Side-chain replacements in a minibinder for an Rrf2 family regulator

The starting design was an 82-residue minibinder that laid two helices against a mostly helical patch of its target, a bacterial Rrf2 family transcriptional regulator. Every structure and binding effect described here was computed, not measured.

Target sequence: MNLSQKCQYAVRAVLELAKSYGQGPVAISEIATNQAIPQRFLENILNELRPTGLVQSRRGIQGGYLLAKDPSTITVGEIIRLVEGPLDPVKCVGNQNIECCPLKEKCSLIHLWNRAKAAVEEVYDSVTFKQLVDEERELERANVVDFSI

Starting design: GGGGSEEERREREKDAKFRELAKESNPIWADMDRKVDELQAAAGTEEYKDPKKRAKAYKAIEKDMYKQAKKLIKKYDKVAAQ

Predicted structure:
Amino acid sequence: MNLSQKCQYAVRAVLELAKSYGQGPVAISEIATNQAIPQRFLENILNELRPTGLVQSRRGIQGGYLLAKDPSTITVGEIIRLVEGPLDPVKCVGNQNIECCPLKEKCSLIHLWNRAKAAVEEVYDSVTFKQLVDEERELERANVVDFSI
Amino acid sequence: GGGGSEEERREREKDAKFRELAKESNPIWADMDRKVDELQAAAGTEEYKDPKKRAKAYKAIEKDMYKQAKKLIKKYDKVAAQ
Repeated sequence: MNLSQKCQYAVRAVLELAKSYGQGPVAISEIATNQAIPQRFLENILNELRPTGLVQSRRGIQGGYLLAKDPSTITVGEIIRLVEGPLDPVKCVGNQNIECCPLKEKCSLIHLWNRAKAAVEEVYDSVTFKQLVDEERELERANVVDFSI
Repeated sequence: GGGGSEEERREREKDAKFRELAKESNPIWADMDRKVDELQAAAGTEEYKDPKKRAKAYKAIEKDMYKQAKKLIKKYDKVAAQ
């Protein structure tokens, strides 16, 4: 399944905030630069995430954005659902899919689609932003040749 | 205690406005997704096999989306300032 550009920007923005969790707000220009996101769209995306209680903003020249919750409690799946909505492989799967499939009770594919949905949800819901931050730090360490003994 | 305070009611109104702006933005994001998909599909062609050419084309897509979104971005700023 392809995630939208908006969703990819949202996940990258939250990851950047997670990297600085507990260190104060991060300037929008720094998030945009570090994650290669057009700054004006980044502002819109982060403002859409503020009502969820996951992201907070601070006003002023030293202001910016910060995570409101510990990155170990925020899954990638949560961000994707906030931006994309339900992770349904087809429209007839998921919540209120009563009339979207012409075959309804006769559709042998419905169980396949539900299994695909569950598999995708398990992957994204098993990954926290703390895990992603820790993995980035390990990658950075693995790429550094240390000549100090 | 239950019930919302005036501050909680004001924040719920902002939340609703941001959700409506998100819906209004959907066609612009869909257009960007279409153009990015077309560029990615062209990556194996002679014209776009060069990574520098693809990066330039991607930047042009971002600029075009910004032009389409100017008025909408101002609406986001207005809600954020409430």

On the binder's first helix, Trp29 nestled among the target's Gln5, Lys6, Tyr9, Phe41 and Ile45. The second helix covered the target's Arg40 and Phe41 and reached its Glu48. Each mutant was made from, and compared with, the best design so far, called the incumbent.

Methionine in place of Trp29, set against the incumbent, left a large predicted advantage with the incumbent. The mutant could not be placed reliably on the target. A slim, flexible chain probably could not fill the space that the broad indole ring had occupied.

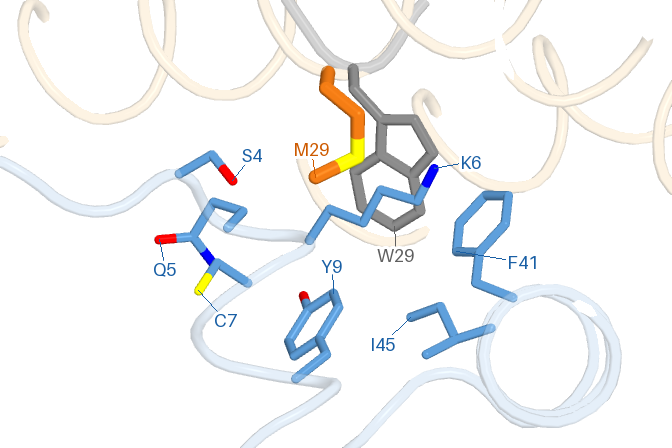
Methionine in place of Trp29, overlaid on the earlier pose near target Gln5, Lys6, Tyr9, Phe41 and Ile45, with the old side chain gray, the new one orange and target residues blue. The close-ups each come from a single predicted structure, whose polar contacts are dashed; the text follows the consensus of the predictions, so the two can differ.

With phenylalanine in place of Met32, the computed result was rough parity with the incumbent, which was retained. On the first helix, methionine had touched the target's Gln5 and Tyr9, whereas the ring met only Gln5, so the added bulk apparently bought nothing.

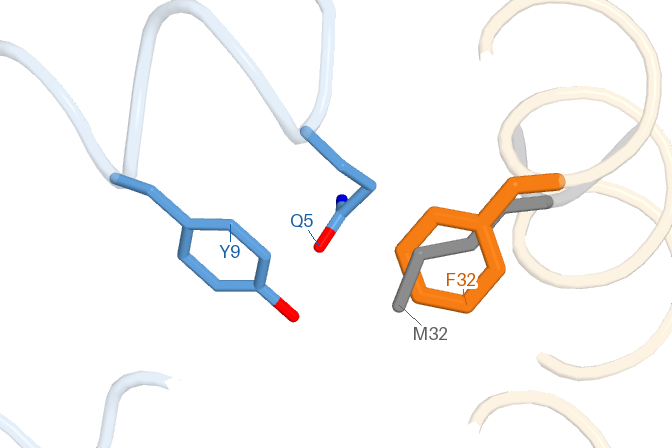
Phenylalanine in place of Met32, beside target Gln5 and Tyr9.

Given leucine in place of Glu62 and valine in place of Ala80, the binder was expected to bind far worse. On the second helix, Glu62 had rested on the target's Pro38, while Ala80 only grazed Asn47 and Arg59. No dependable complex emerged. Either the lost charge or valine's poor fit to helices could have been responsible.

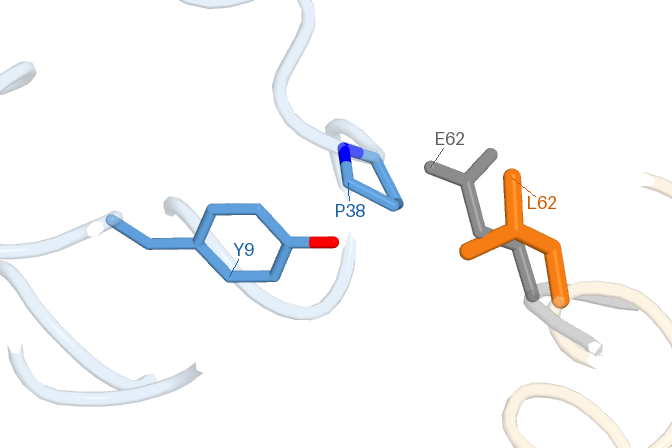
Leucine in place of Glu62, overlaid on the earlier pose near target Tyr9 and Pro38.

Put simply, glutamate in place of Asp15 with tyrosine in place of Ala80 made the predicted grip much looser. Asp15, on the first helix, had lain against the target's Pro51, and Ala80 had sat at the rim of the interface. Both side chains grew and the mutant's position became uncertain, perhaps through crowding at either site.

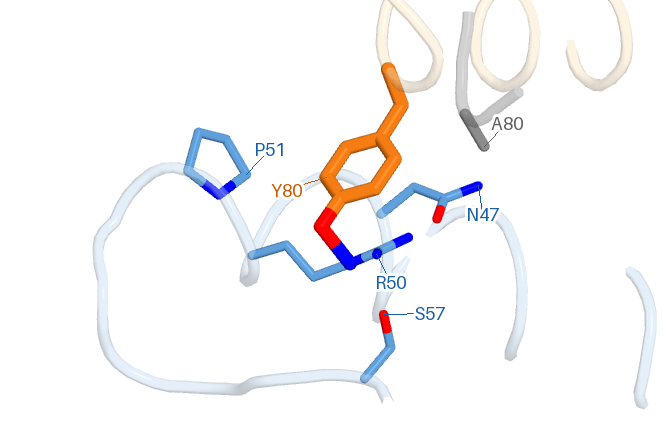
Tyrosine in place of Ala80, with target Asn47, Arg50, Pro51 and Ser57.

With methionine in place of Ile73, the complex was predicted to form more readily, and this mutant became the incumbent. Old and new side chains both pressed from the second helix against the target's Arg40 and Phe41, while the binder's Glu62 gained a hydrogen bond to the target's Tyr9. Unbranched methionine may have let the helix settle more comfortably.

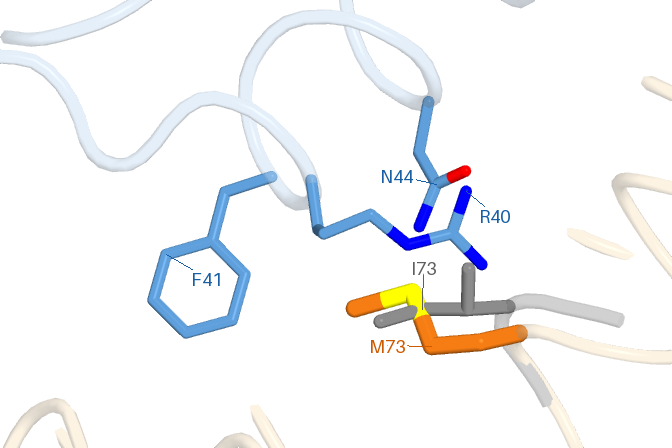
Methionine in place of Ile73, with target Arg40, Phe41 and Asn44.

Glutamate in place of Asp15 plus tyrosine in place of Arg19 faced the incumbent, and the modelled advantage went heavily to the incumbent. Both original first-helix residues had touched the target's Pro51, and Asp15 by now formed a salt bridge with its Arg50. The mutant found no convincing seat. A longer acid might have misaligned the bridge, or the ring might have fitted poorly.

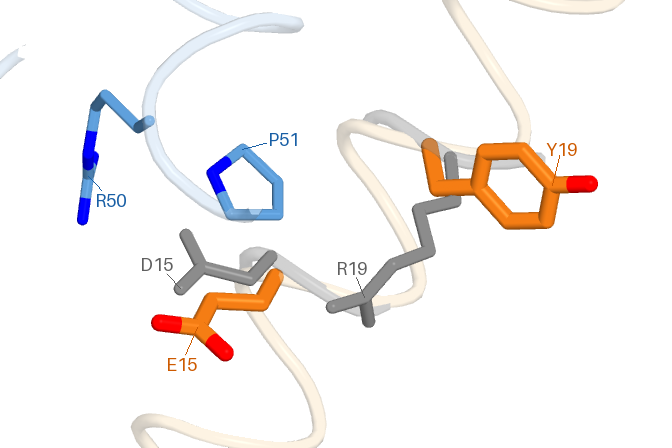
Tyrosine in place of Arg19 and glutamate in place of Asp15, overlaid on the earlier pose near target Arg50 and Pro51.

When binding was computed for asparagine in place of Tyr58, the result was a large loss. The tyrosine had reached from the second helix to hydrogen-bond with the target's Gln5 and Tyr9, and without it the docking was unreliable. Asparagine is also polar, but presumably lacked the ring's reach or bulk.

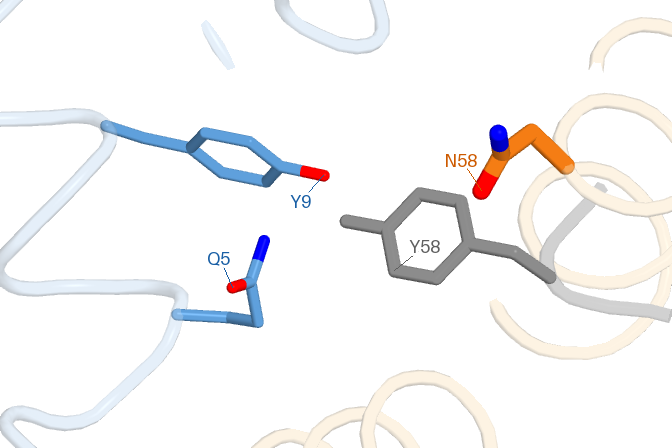
Asparagine in place of Tyr58, with target Gln5 and Tyr9.

A binder given tyrosine in place of Glu11 and glutamate in place of Gln82 was predicted to bind much worse. Glu11, on the first helix, had paired with the target's Arg50, while Gln82 at the chain's end merely brushed Arg59. Losing that salt bridge could explain why no clear binding mode remained, though neither replacement was tried alone.

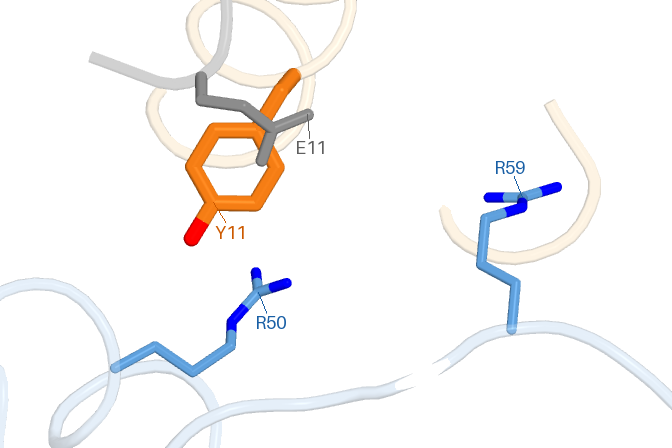
Tyrosine in place of Glu11, with target Arg50 and Arg59.

Glutamine in place of Met73 made the modelled binder stick far less tightly. Methionine had leaned on the target's Arg40 and Phe41, and the mutant had no trustworthy fit. Since glutamine is similar in length, and isoleucine had also served here, the position seemed to need a nonpolar side chain.

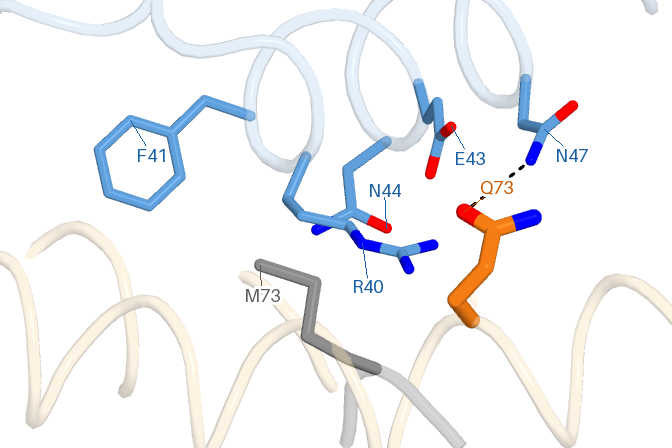
Glutamine in place of Met73, with target Arg40, Phe41, Glu43, Asn44 and Asn47.

With glutamate in place of Asp33 and glutamine in place of Glu62, the computed complex formed less readily. On the first helix, Glu33 preserved aspartate's contact with the target's Ser4 and its hydrogen bond to the Gln5 backbone. Gln62 stayed on the target's Pro38 and added Phe41 but gave up the hydrogen bond to Tyr9, and the binder's Trp29 lost touch with Gln5. Those losses may have outweighed the new contact, with either replacement the possible cause.

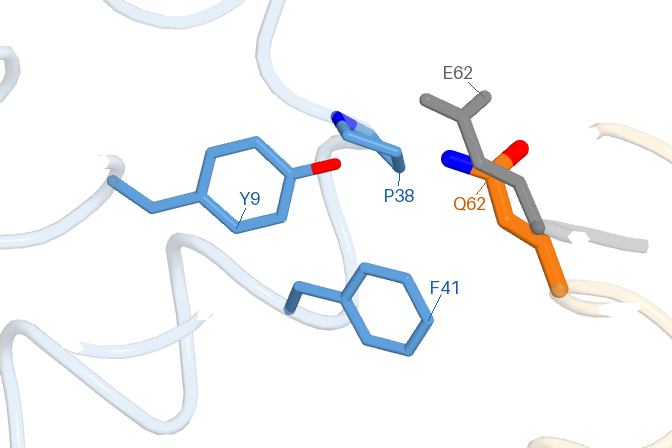
Glutamine in place of Glu62, with target Tyr9, Pro38 and Phe41.

Phenylalanine in place of Trp29, weighed against the incumbent, gave the incumbent a wide predicted lead. Tryptophan's seat among the target's Gln5, Lys6, Tyr9, Phe41 and Ile45 gave way to an uncertain arrangement. Together with the methionine result, this suggested that the site needed the indole's size and shape, beyond simply a greasy or aromatic group.

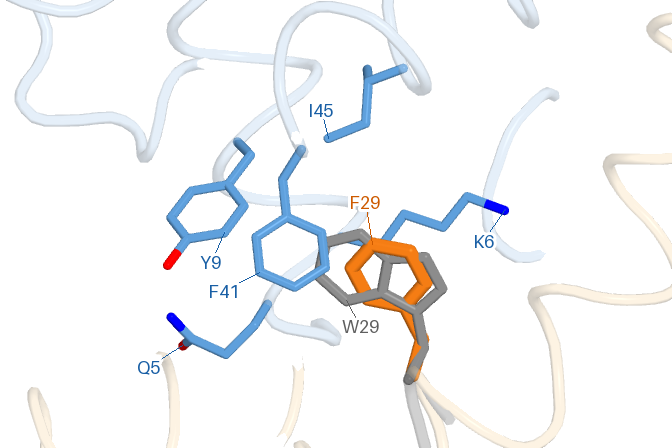
Phenylalanine in place of Trp29, with target Gln5, Lys6, Tyr9, Phe41 and Ile45.

For lysine in place of Tyr76, the result was a steep loss in predicted binding. This second-helix tyrosine had lain across the target's Asn44 and Glu48 and hydrogen-bonded to the latter. Lysine could in principle pair with that glutamate, yet no credible complex appeared, so charge was apparently no substitute for the ring and its hydroxyl.

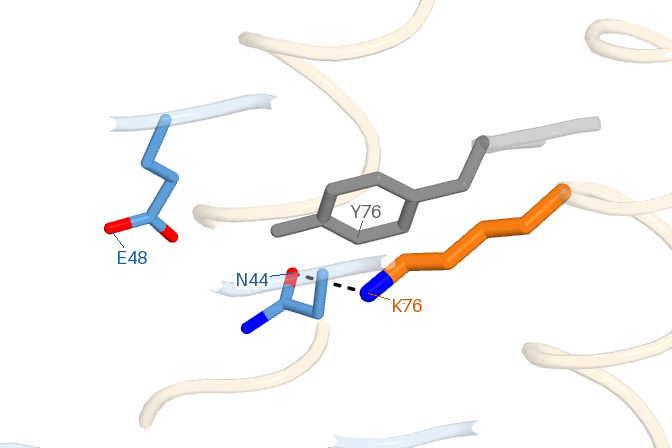
Lysine in place of Tyr76, with target Asn44 and Glu48.

Given glutamate in place of Met32 and glycine in place of Ala80, the binder was expected to bind far more weakly. Met32 had covered the target's Gln5 and Tyr9, and Ala80 had scarcely reached Asn47. The mutant's placement was doubtful. Burying a charge is costly and glycine loosens helices, so either replacement could have hurt.

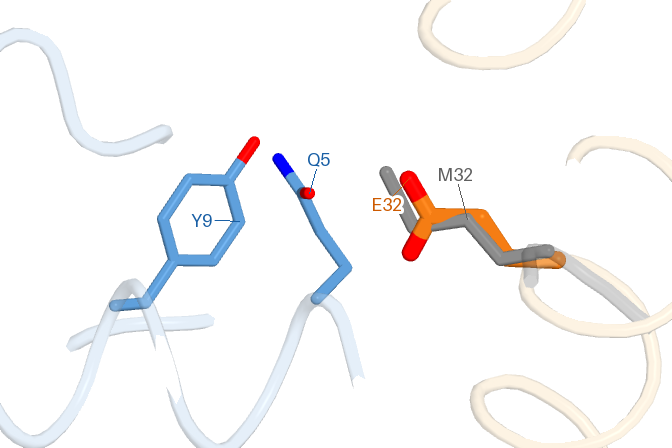
Glutamate in place of Met32, with target Gln5 and Tyr9.

Histidine in place of Val36 with tryptophan in place of Met65 made the modelled binder stick more tightly, and both passed into the incumbent. His36, on the first helix, touched the target's Gln5 as valine had. Trp65, on the second, kept methionine's contact with Phe41 and extended to Asn44.

Elsewhere, the binder's Phe18 reached the target's Pro51, and its Ser25 and Trp29 gained hydrogen bonds to the target's Glu48 and Asn44, respectively. Trp29 left Gln5, and the binder's Tyr58 lost its bonds to Gln5 and Tyr9, which were evidently dispensable in this setting. The larger side chains seemed to have reseated the binder, though neither could be credited alone.

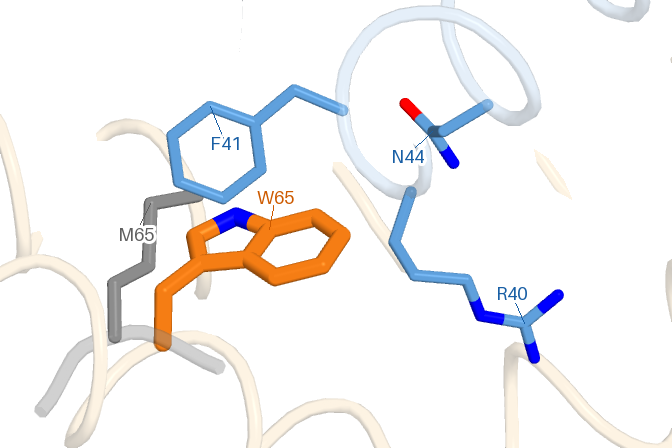
Tryptophan in place of Met65, with target Arg40, Phe41 and Asn44.

With glutamate in place of Asp15 and valine back in place of His36, the complex was predicted to form much less readily. Asp15 had touched the target's Pro51 and formed a salt bridge with Arg50, while His36 had met Gln5. The mutant lacked a well-defined position. Every mutant carrying Glu15 had fared badly, which cast suspicion on it, but it always came with another replacement.

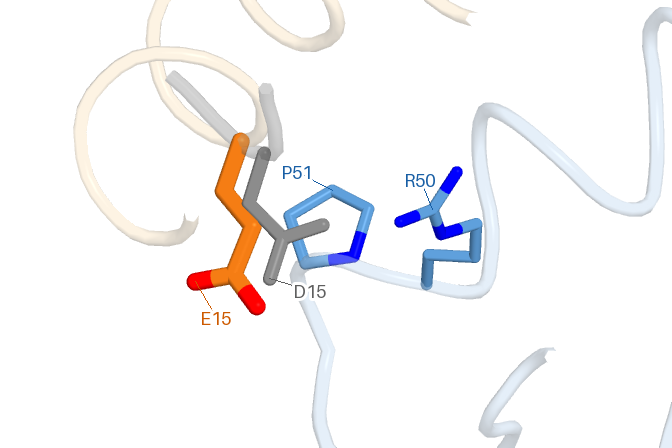
Glutamate in place of Asp15, with target Arg50 and Pro51.

Phenylalanine in place of Met32 was set against the current incumbent, and the predicted advantage went to the mutant, which took over. Methionine by now touched the target's Gln5 and Phe41, and the ring did likewise, while the binder's Trp29 lost contact with Tyr9. These contacts did not by themselves explain the gain. The same replacement had tied when Met32 lay against Tyr9, so Phe41 may have offered the ring a better partner.

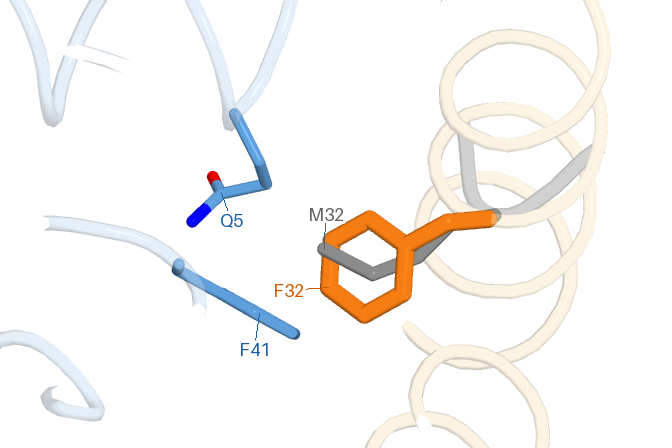
Phenylalanine in place of Met32, with target Gln5 and Phe41.

That mutant was the best design overall, carrying Phe32, His36, Trp65 and Met73. It was predicted to bind far better than the start, with a confidently modelled interface.

Final design: GGGGSEEERREREKDAKFRELAKESNPIWADFDRKHDELQAAAGTEEYKDPKKRAKAYKAIEKDWYKQAKKLMKKYDKVAAQ

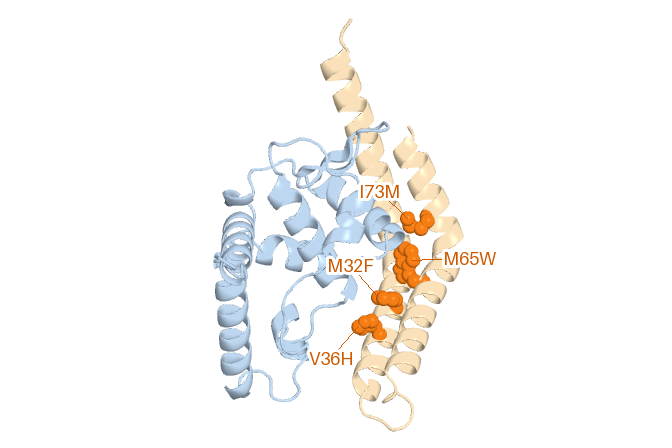
The whole final complex, with the target pale blue, the binder pale orange and side chains that differ from the start as orange spheres.

The predictions favored a binder that surrounded the target's Phe41 and neighboring Arg40 with large, mostly nonpolar side chains: tryptophan at 29, phenylalanine at 32, tyrosine at 66, methionine at 73, and tryptophan at 65, which arrived together with histidine at 36. Around this core they favored tyrosine at 76, bonded to the target's Glu48. The best design also kept acids facing the target's arginines, Glu11 and Asp15 toward Arg50 and Asp77 toward Arg40, although none was tested alone.

The predictions argued against shrinking the binder's Trp29 or Tyr58, putting a polar amide at 73, or trading Tyr76 for lysine. Less certainly, because the replacements came in pairs, they also disfavored glutamate at 15 or 32 and removal of the acid at 11 or 62.